Designing a minibinder against a Psychrosphaera glutathione S-transferase family protein

The binder covers a patch of helix and neighboring loops on its target, a glutathione S-transferase family protein from an unclassified Psychrosphaera. On this surface, charged side chains are interspersed with nonpolar ones. None of these binders has been made or assayed, so every structure and binding effect is computed.

Target: MKLYGSTTSPFVRRLRLLLVQSDYQFVPFNIFGNDRDTIKKTNPTLKVPIFEDVIDGRTQQIFDSGNVFRYLYQKFEIQPLSVKEQNDLSVIDACCDSLVNMMILTRSGVEVNKDKLYFNIQRERQLSSFEYLEDQIAQGEFSNWRYPSIALLATVEWANFRSLFDFTGYPNIQRFIKDNSTQPGVLETAPKD

Starting binder: SFRRYLNRRIALLLARRALRYANAGHTAQAAADVRETQELLRENGPDPDAEEILEIVREILNR

A model of the two together, with the target as the first chain:
Amino acid sequence: MKLYGSTTSPFVRRLRLLLVQSDYQFVPFNIFGNDRDTIKKTNPTLKVPIFEDVIDGRTQQIFDSGNVFRYLYQKFEIQPLSVKEQNDLSVIDACCDSLVNMMILTRSGVEVNKDKLYFNIQRERQLSSFEYLEDQIAQGEFSNWRYPSIALLATVEWANFRSLFDFTGYPNIQRFIKDNSTQPGVLETAPKD
Amino acid sequence: SFRRYLNRRIALLLARRALRYANAGHTAQAAADVRETQELLRENGPDPDAEEILEIVREILNR
């Protein structure tokens, strides 16, 4: 089993955490550098993660973090996500994607402008999504180290690391991060430059 | 205007965040969210739910 990705991607980190107790090779790629031609040969969307496994005697490549997660859940015979858990993962993915887009726009020299519809949509999505997640933790959700909890931790720690969102107004999210800081692989996979 | 509607939605979300800040003793951050909420409502129209929350926040900050 091989996982291709960057050490700074929150989508790659989810899979590093899911694979922490498995025998796999991590192959680092830089999607903002010289590795784009190599990535394109496997994933036409030019994204990581890319996962490689031997399936029925053949090497198969799986791309998109969601497809890789579902494959691994089936391979490891983990109980599938409930509809509720799938919806929570979708909320986490939407706010993570929104924050990635904001980071890319900033790197592109685009000024954030509160008078433009795009930025209003992103801000409402981020505030609404993290308020929902804050309330879900208060209701006892995210109490098990299943994939939605892994995804939440990876997103929040990445957003903090990149200064993309301030979680000081979300005490339940902060407690969730603290409570899961000792989960296998969390320290070792923490985002760093 | 859809953008004005979105900004009233943002105002409500920020009002609720101001309340979380105030309950946690983060007075400066609560005050900043109150100011931004008030600006958004002035520019984009009223939201009775946001205004009710701001009254609660003001009471906490004045303790």
């Amino acid at each position: 089993m091989k996982l291709y990705g960057s050490t700074t991607s929150p989508f790659v980190r989810r899979l590093r955490l899911l694979l922490v107790q498995s025998d796999y090779q991590f192959v680092p790629f830089n999607i903002f550098g010289n590795d784009r031609d190599t990535i394109k040969k496997t994933n036409p969307t030019l994204k990581v993660p890319i996962f490689e496994d031997v399936i029925d005697g053949r090497t198969q490549q799986i791309f998109d973090s969601g497809n890789v997660f579902r494959y691994l859940y089936q391979k490891f015979e983990i109980q599938p996500l409930s509809v509720k858990e799938q919806n929570d993962l979708s909320v986490i993915d939407a706010c993570c994607d929104s924050l990635v887009n904001m980071m890319i726009l900033t790197r592109s020299g685009v000024e954030v402008n509160k008078d433009k519809l795009y930025f209003n949509i992103q801000r409402e999505r981020q505030l609404s999504s993290f308020e929902y997640l804050e309330d879900q933790i208060a209701q006892g959700e995210f109490s098990n180290w299943r994939y939605p909890s892994i995804a939440l931790l990876a997103t929040v720690e990445w957003a903090n690391f990149r200064s993309l969102f301030d979680f000081t107004g979300y005490p339940n999210i902060q407690r969730f991060i603290k409570d899961n800081s000792t989960q296998p692989g969390v320290l070792e996979t923490a985002p760093k430059d | 205007s859809f953008r004005r509607y979105l900004n009233r939605r943002i105002a409500l979300l920020l009002a609720r965040r101001a309340l979380r800040y105030a309950n946690a003793g983060h007075t400066a951050q609560a005050a900043a969210d109150v100011r931004e909420t008030q600006e958004l409502l002035r520019e984009n129209g009223p939201d009775p739910d946001a205004e009710e929350i701001l009254e609660i926040v003001r009471e906490i900050l004045n303790r």

The binder has 63 residues, so every residue numbered above 100 belongs to the target. The patch runs from a loop at K114, along a helix bearing L117 through E134, to a loop around Y170. Each design mutates the running best, initially the starting binder, and is compared with it.

1. What follows from R3H/L14D/R17L? In the binder's first helix, R3 hydrogen-bonds to N120 and the K114 backbone while touching D115 and L117. L14 meets L127, and R17 lies against Y170, near the like-charged R123.

Prediction: The mutations greatly diminish binding, and no reliable placement emerges. Putting a carboxylate beside nonpolar L127 is one plausible cost.

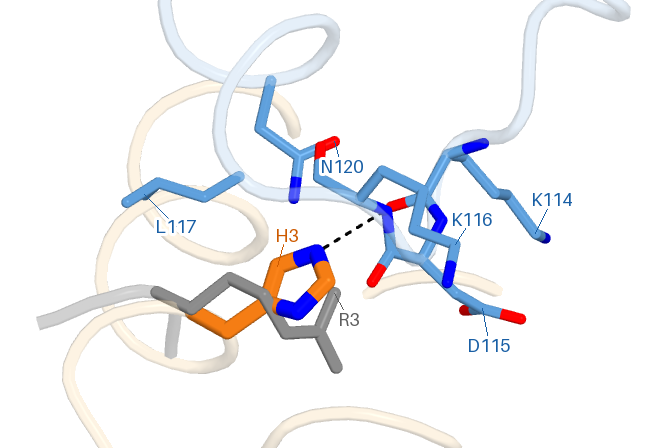
R3H near target K114, D115 and N120, with the old side chain gray, the new one orange and target residues blue. Dashes in these pictures mark polar contacts in a single prediction; some don't hold up in repeat predictions, and the text doesn't count them.

2. How does I10V/L13F/E36D fare? I10 rests on N120, R123 and E124, and L13 on L127 and S128. From the second helix, E36 forms a salt bridge with R123.

Prediction: Binding is sharply diminished, with the binder's position uncertain. Two shortened side chains and a bulky ring may spoil the fit along the target helix.

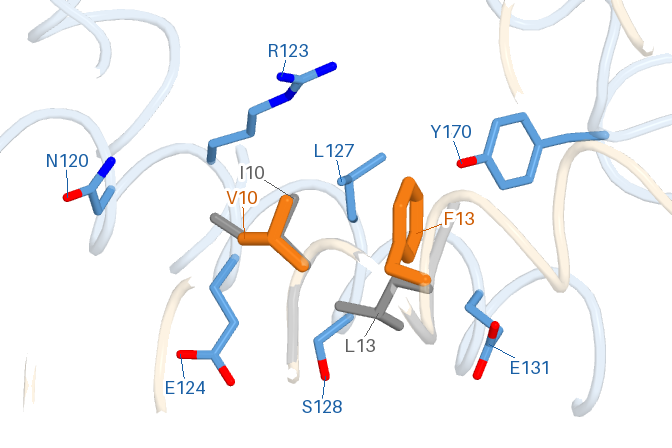
L13F and I10V, overlaid on the earlier pose, with target R123, E124 and L127.

3. What about R3V/R20M/H26R? R3 bonds to K114 and N120, and loop residue H26 grazes T168. R20 pairs with E131, hydrogen-bonds to the G169 backbone and leans on Y170.

Prediction: This design greatly diminishes binding and has no dependable docked structure. Methionine cannot supply R20's charge or hydrogen bond, a possible cause.

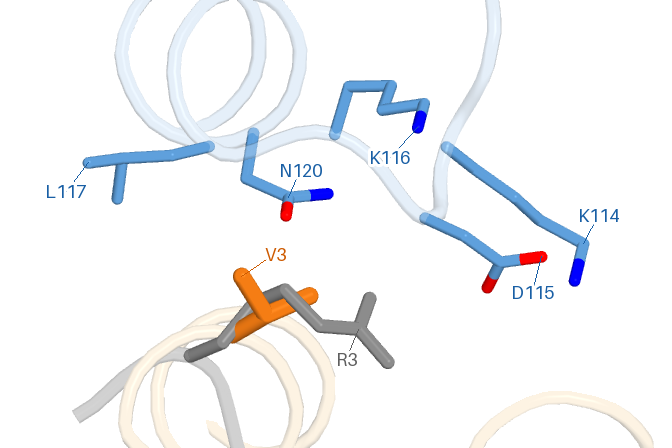
R3V beside target D115, L117 and N120.

4. Where does R3Y/L14V/E36M lead? It alters the binder's hydrogen bonds to K114 and N120, a contact with L127 and the salt bridge to R123.

Prediction: Binding is greatly diminished. Y3 hydrogen-bonds to D115, but V14 hardly reaches L127 and M36 only brushes R123. Those losses probably outweigh the new bonding.

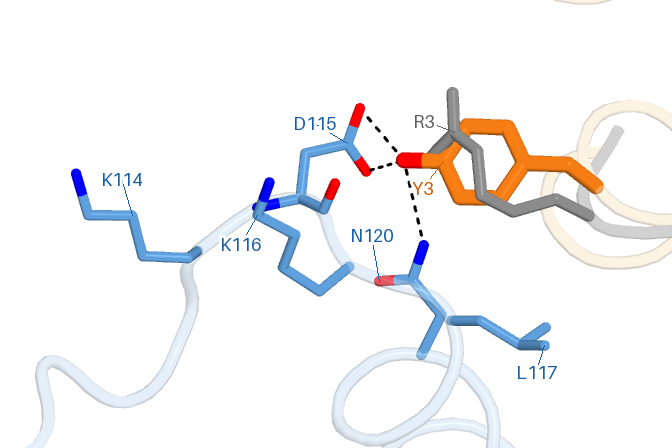
R3Y beside target K114, D115 and N120.

5. What happens with F2G/R3A/L6Q? At the binder's N-terminus, F2 covers L117, R3 reaches from K114 to N120, and L6 sits on N120 and I121.

Prediction: The mutations diminish binding. Q6 keeps leucine's partners, while G2 and A3 make only glancing contact, probably leaving L117 poorly covered.

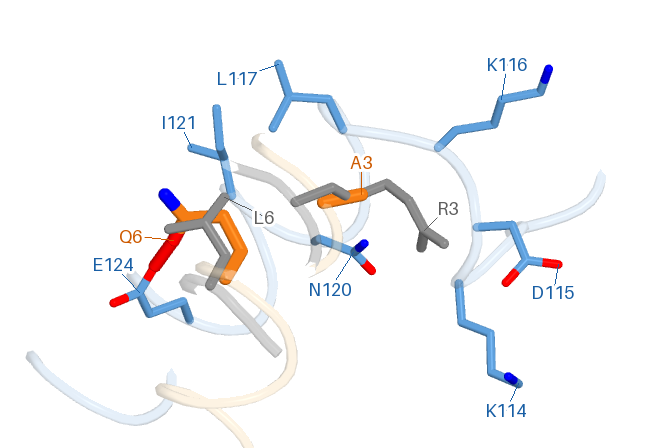
R3A and L6Q with target L117, N120 and I121.

6. What does R9V/R20E/E36D do? These binder residues form salt bridges with E124, E131 and R123, respectively.

Prediction: It diminishes binding severely, leaving the pose unresolved. Valine cannot pair with E124, and a glutamate at position 20 would likely repel E131.

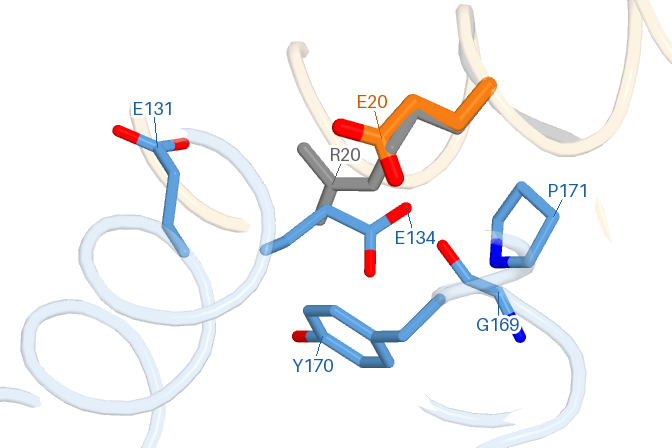
R20E, overlaid on the earlier pose, with target E131, G169 and Y170.

7. How about R3K/L13A/Y21Q? R3 bonds to K114 and N120, L13 spans L127 and S128, and Y21 hydrogen-bonds to T168 while touching G169.

Prediction: Binding is much diminished. Q21 preserves tyrosine's contacts, but K3 has only a hydrogen bond to the D115 backbone, and A13 loses S128. Thinner packing along the helix may be responsible.

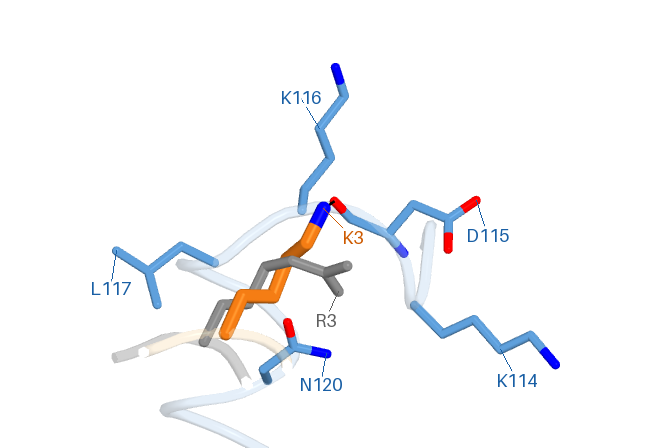
R3K beside target K114, D115 and N120.

8. What comes of R17E/R20N/E36R? The binder's R17 lies on Y170 near R123, R20 links E131 to G169, and E36 pairs with R123.

Prediction: These mutations greatly diminish binding, with no trustworthy pose. E17 might suit R123, but R36 would bring a new like charge, and N20 cannot form a salt bridge.

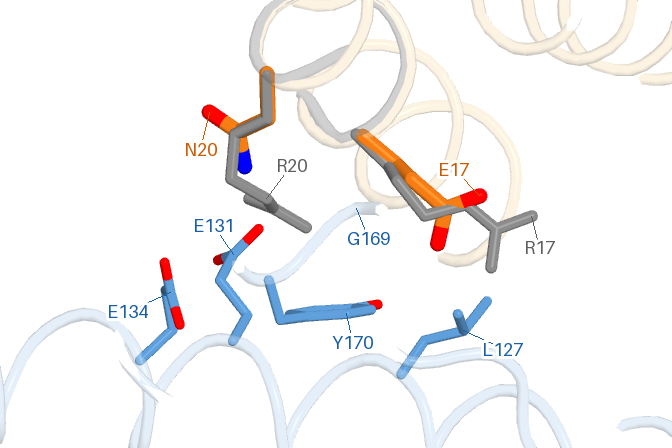
R17E and R20N, overlaid on the earlier pose, with target E131, G169 and Y170.

9. Which way does R3I/I10A/Y21K go? R3 engages the K114 loop and N120, I10 meets N120, R123 and E124, and Y21 bonds to T168.

Prediction: It diminishes binding. K21 gains a salt bridge with D166, but I3 touches only D115 and A10 only R123. The lost packing seems to cost more than the charge pair returns.

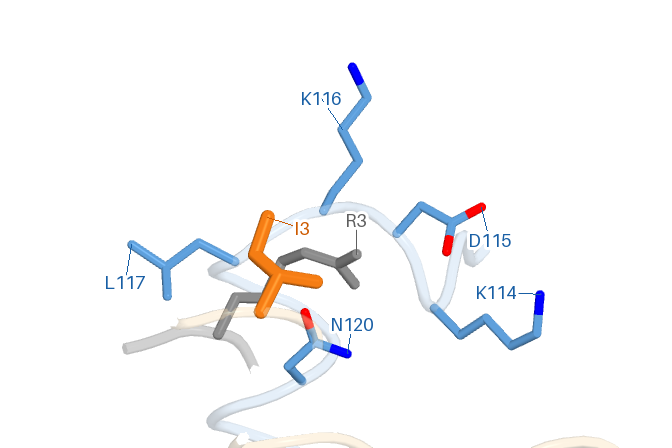
R3I beside target D115, L117 and N120.

10. What is the effect of L13M/R16H/R20I? L13 lies over L127 and S128, while R16 and R20 both pair with the target's E131.

Prediction: Binding is heavily diminished, and the binder finds no clear seat. Removing both positive partners of E131 is a likely contributor.

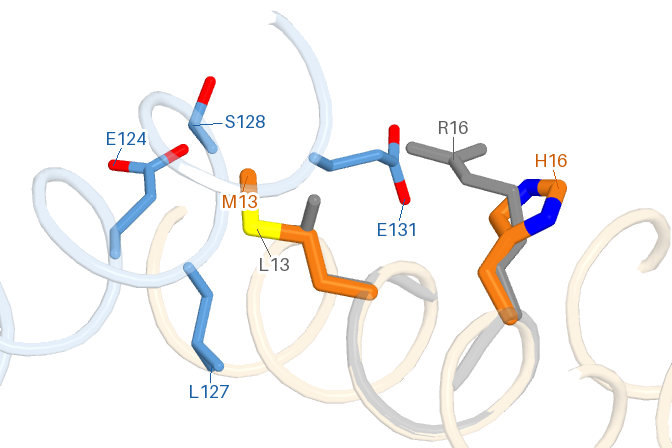
L13M and R16H, overlaid on the earlier pose, with target L127, S128 and E131.

11. How does R9H/R16K/R17L compare? R9 pairs with E124, R16 pairs with E131, and R17 rests on Y170 near R123.

Prediction: The design greatly diminishes binding. H9 hydrogen-bonds to E124, K16 touches E131, and L17 lies against G169 and Y170. The salt bridges from positions 9 and 16 vanish, and R3 slips from K114 and L117, which together may outweigh any relief of repulsion.

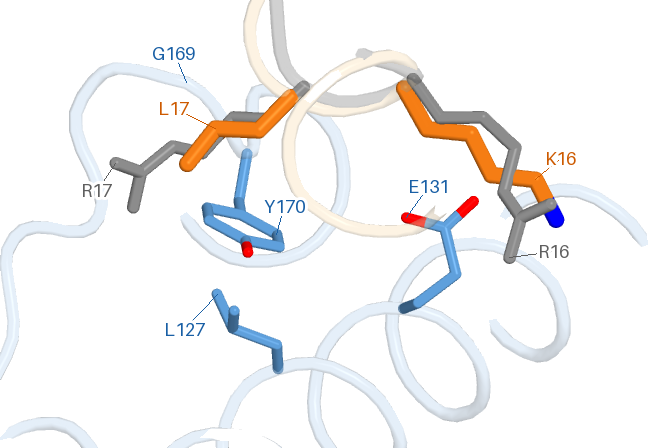
R17L and R16K with target E131, G169 and Y170.

12. What follows from N7R/L13Q/Y21W? The binder's N7 skims N120, L13 covers L127 and S128, and Y21 bonds to T168.

Prediction: Binding is strongly diminished, and the docking is indeterminate. Polar glutamine may be a poor partner for L127, though the other mutations could contribute.

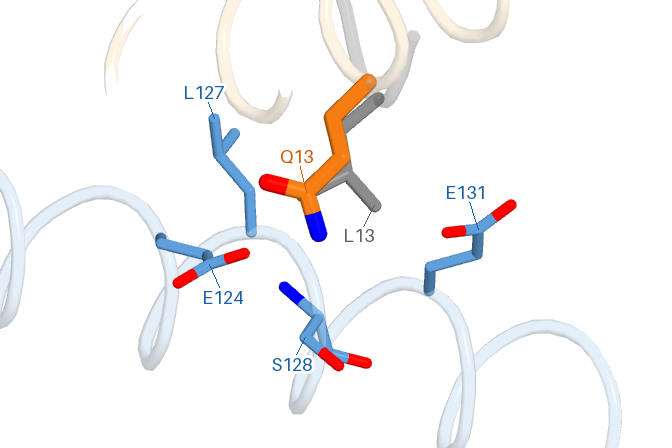
L13Q beside target L127, S128 and E131.

13. And R3T/I10D/L13Y? R3 bonds to K114 and N120, while I10 and L13 cover the target helix from N120 to S128.

Prediction: This combination greatly diminishes binding and yields no credible pose. D10 would place a negative charge near E124, and Y13 may crowd L127.

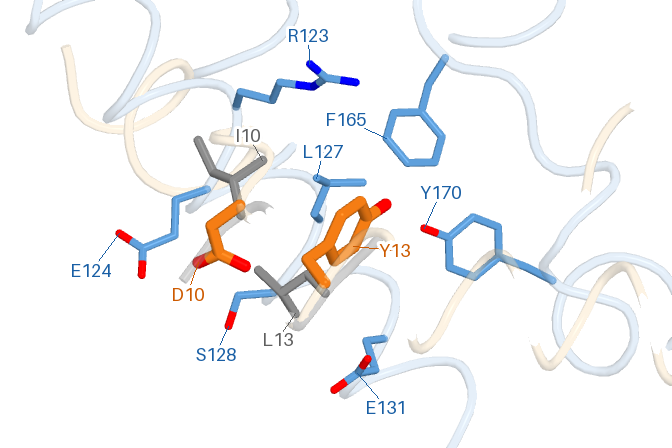
L13Y and I10D, overlaid on the earlier pose, with target R123, E124 and L127.

14. What does R3M/L6V/Q29L do? R3 bonds to K114 and N120, L6 touches N120 and I121, and Q29, in the second helix, has no lasting target contact.

Prediction: It boosts binding and becomes the running best, carrying all three mutations forward. M3 lies along D115, K116 and L117, V6 adds E124, and L29 joins H26 against T168. Added packing at both ends plausibly offsets the hydrogen bonds lost at positions 3 and 21, though no single mutation can be credited.

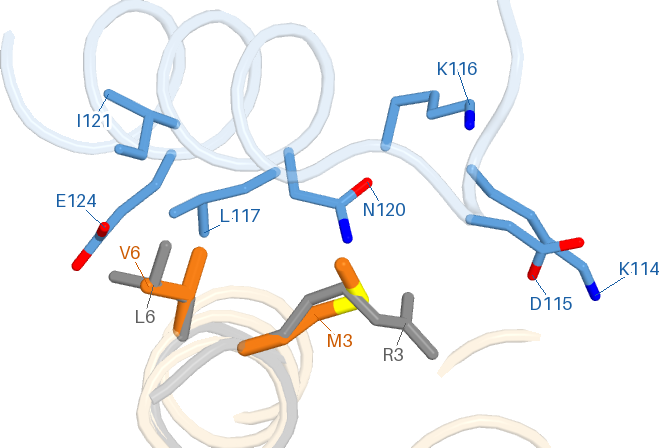
R3M and L6V with target K116, L117, N120 and E124.

15. Where does R9N/R20H/L29I lead? R9 pairs with E124, R20 engages E131, G169 and Y170, and L29 rests on T168.

Prediction: Binding is sharply diminished. N9 keeps a hydrogen bond to E124, H20 scarcely reaches G169, and I29 leaves the target. The shorter replacements for arginine lose its salt bridges, probably the main cost.

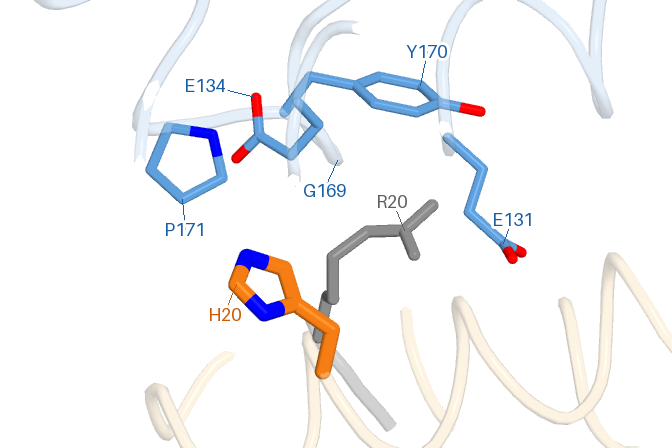
R20H beside target E131, G169 and Y170.

16. What happens with R16K/Y21R/I56T? R16 pairs with E131, Y21 lies against T168 and G169, and I56, in the third helix, has no steady partner on the target.

Prediction: The mutations boost binding, and all three pass into the new running best. R21 forms a salt bridge with D166 and hydrogen-bonds to the T168 backbone. K16 touches E131 without a salt bridge, and T56 stays clear of the target. R21 is the likeliest source of the gain, though it is not tested alone.

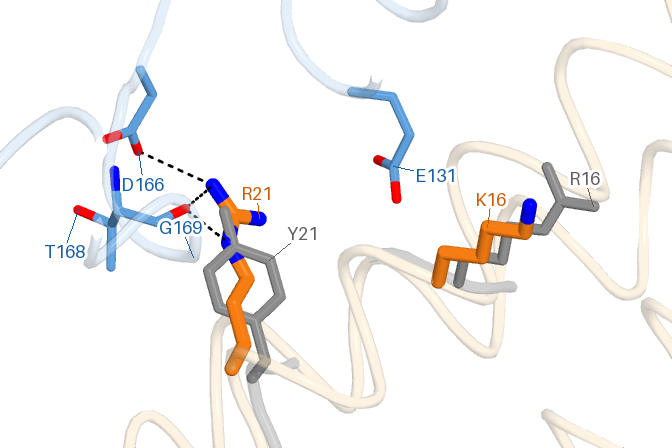
Y21R and R16K with target E131, D166 and T168.

17. How does F2L/R21P/H26A fare? F2 covers L117 and I121, R21 engages D166 and T168, and H26 also touches T168.

Prediction: This design diminishes binding. L2 retains only L117, while P21 and A26 lose the target. The hold on the T168 loop probably loosens, and proline may also disturb the binder's helix.

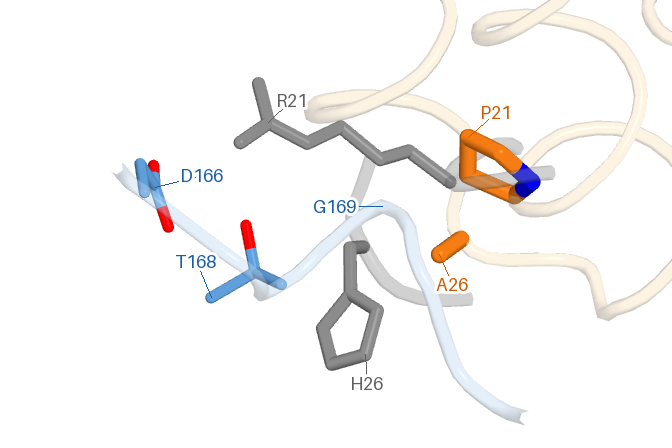
R21P and H26A with target D166, T168 and G169.

18. What about I10M/R21W/E43H? I10 sits on N120 and E124, R21 engages D166 and T168, and E43, in the second helix, makes no persistent target contact.

Prediction: Binding is greatly diminished. M10 trades E124 for R123, and H43 remains off the interface. W21 lies across D166, T168 and G169 without arginine's salt bridge or hydrogen bond, suggesting that bulk cannot replace those interactions.

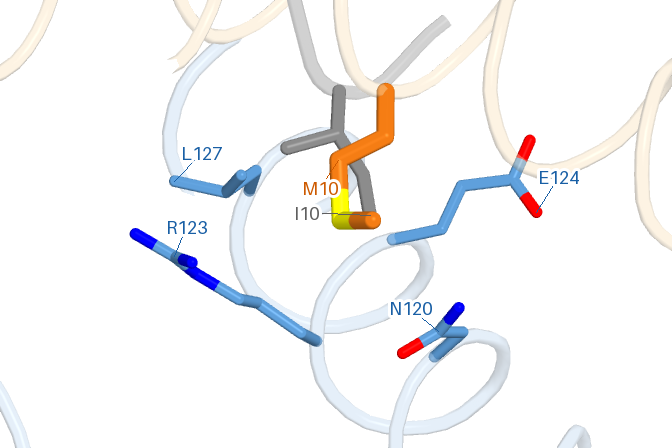
I10M beside target N120, R123 and E124.

The best overall is design 16, which differs from the start by R3M/L6V/R16K/Y21R/Q29L/I56T. Together these mutations are predicted to boost binding greatly, with a confidently modelled interface.

Final binder: SFMRYVNRRIALLLAKRALRRANAGHTALAAADVRETQELLRENGPDPDAEEILETVREILNR

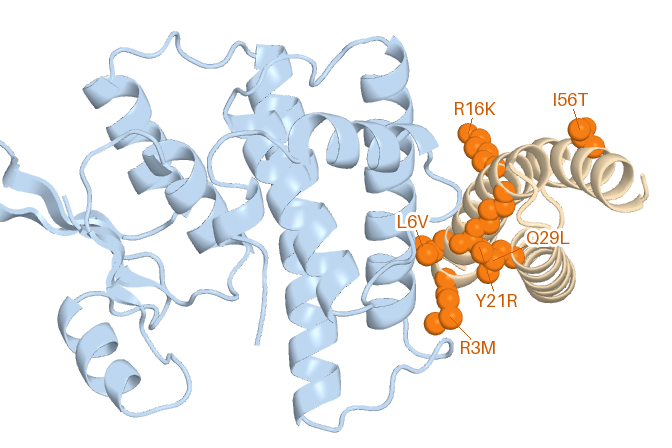
The whole final complex, with the target pale blue, the binder pale orange and side chains that differ from the start as orange spheres.

What does this target want from a binder? Because mutations come in groups, preferences at single positions are inferences. The predictions favor a nonpolar stripe along the binder's first helix: F2 and M3 over the target's L117, V6 and I10 over N120 and E124, and L13 and L14 over L127. Shape seems to matter, since every design altering I10, L13 or L14 is predicted to diminish binding, even with another nonpolar residue.

Around that stripe, the predictions favor complementary charges: binder R9 for E124, R20 for E131, R21 for D166 and E36 for R123. R20 and R21 also reach the target's loop backbone, while H26 and L29 cover T168. Lysine appears acceptable at position 16 when R9 and R20 remain, and every design replacing R17 fares worse despite its nearness to R123. The models argue against acidic residues in the stripe or opposite E131, against stripping the N-terminal side chains, and against shortening or neutralizing the salt-bridging residues at positions 9, 20, 21 and 36.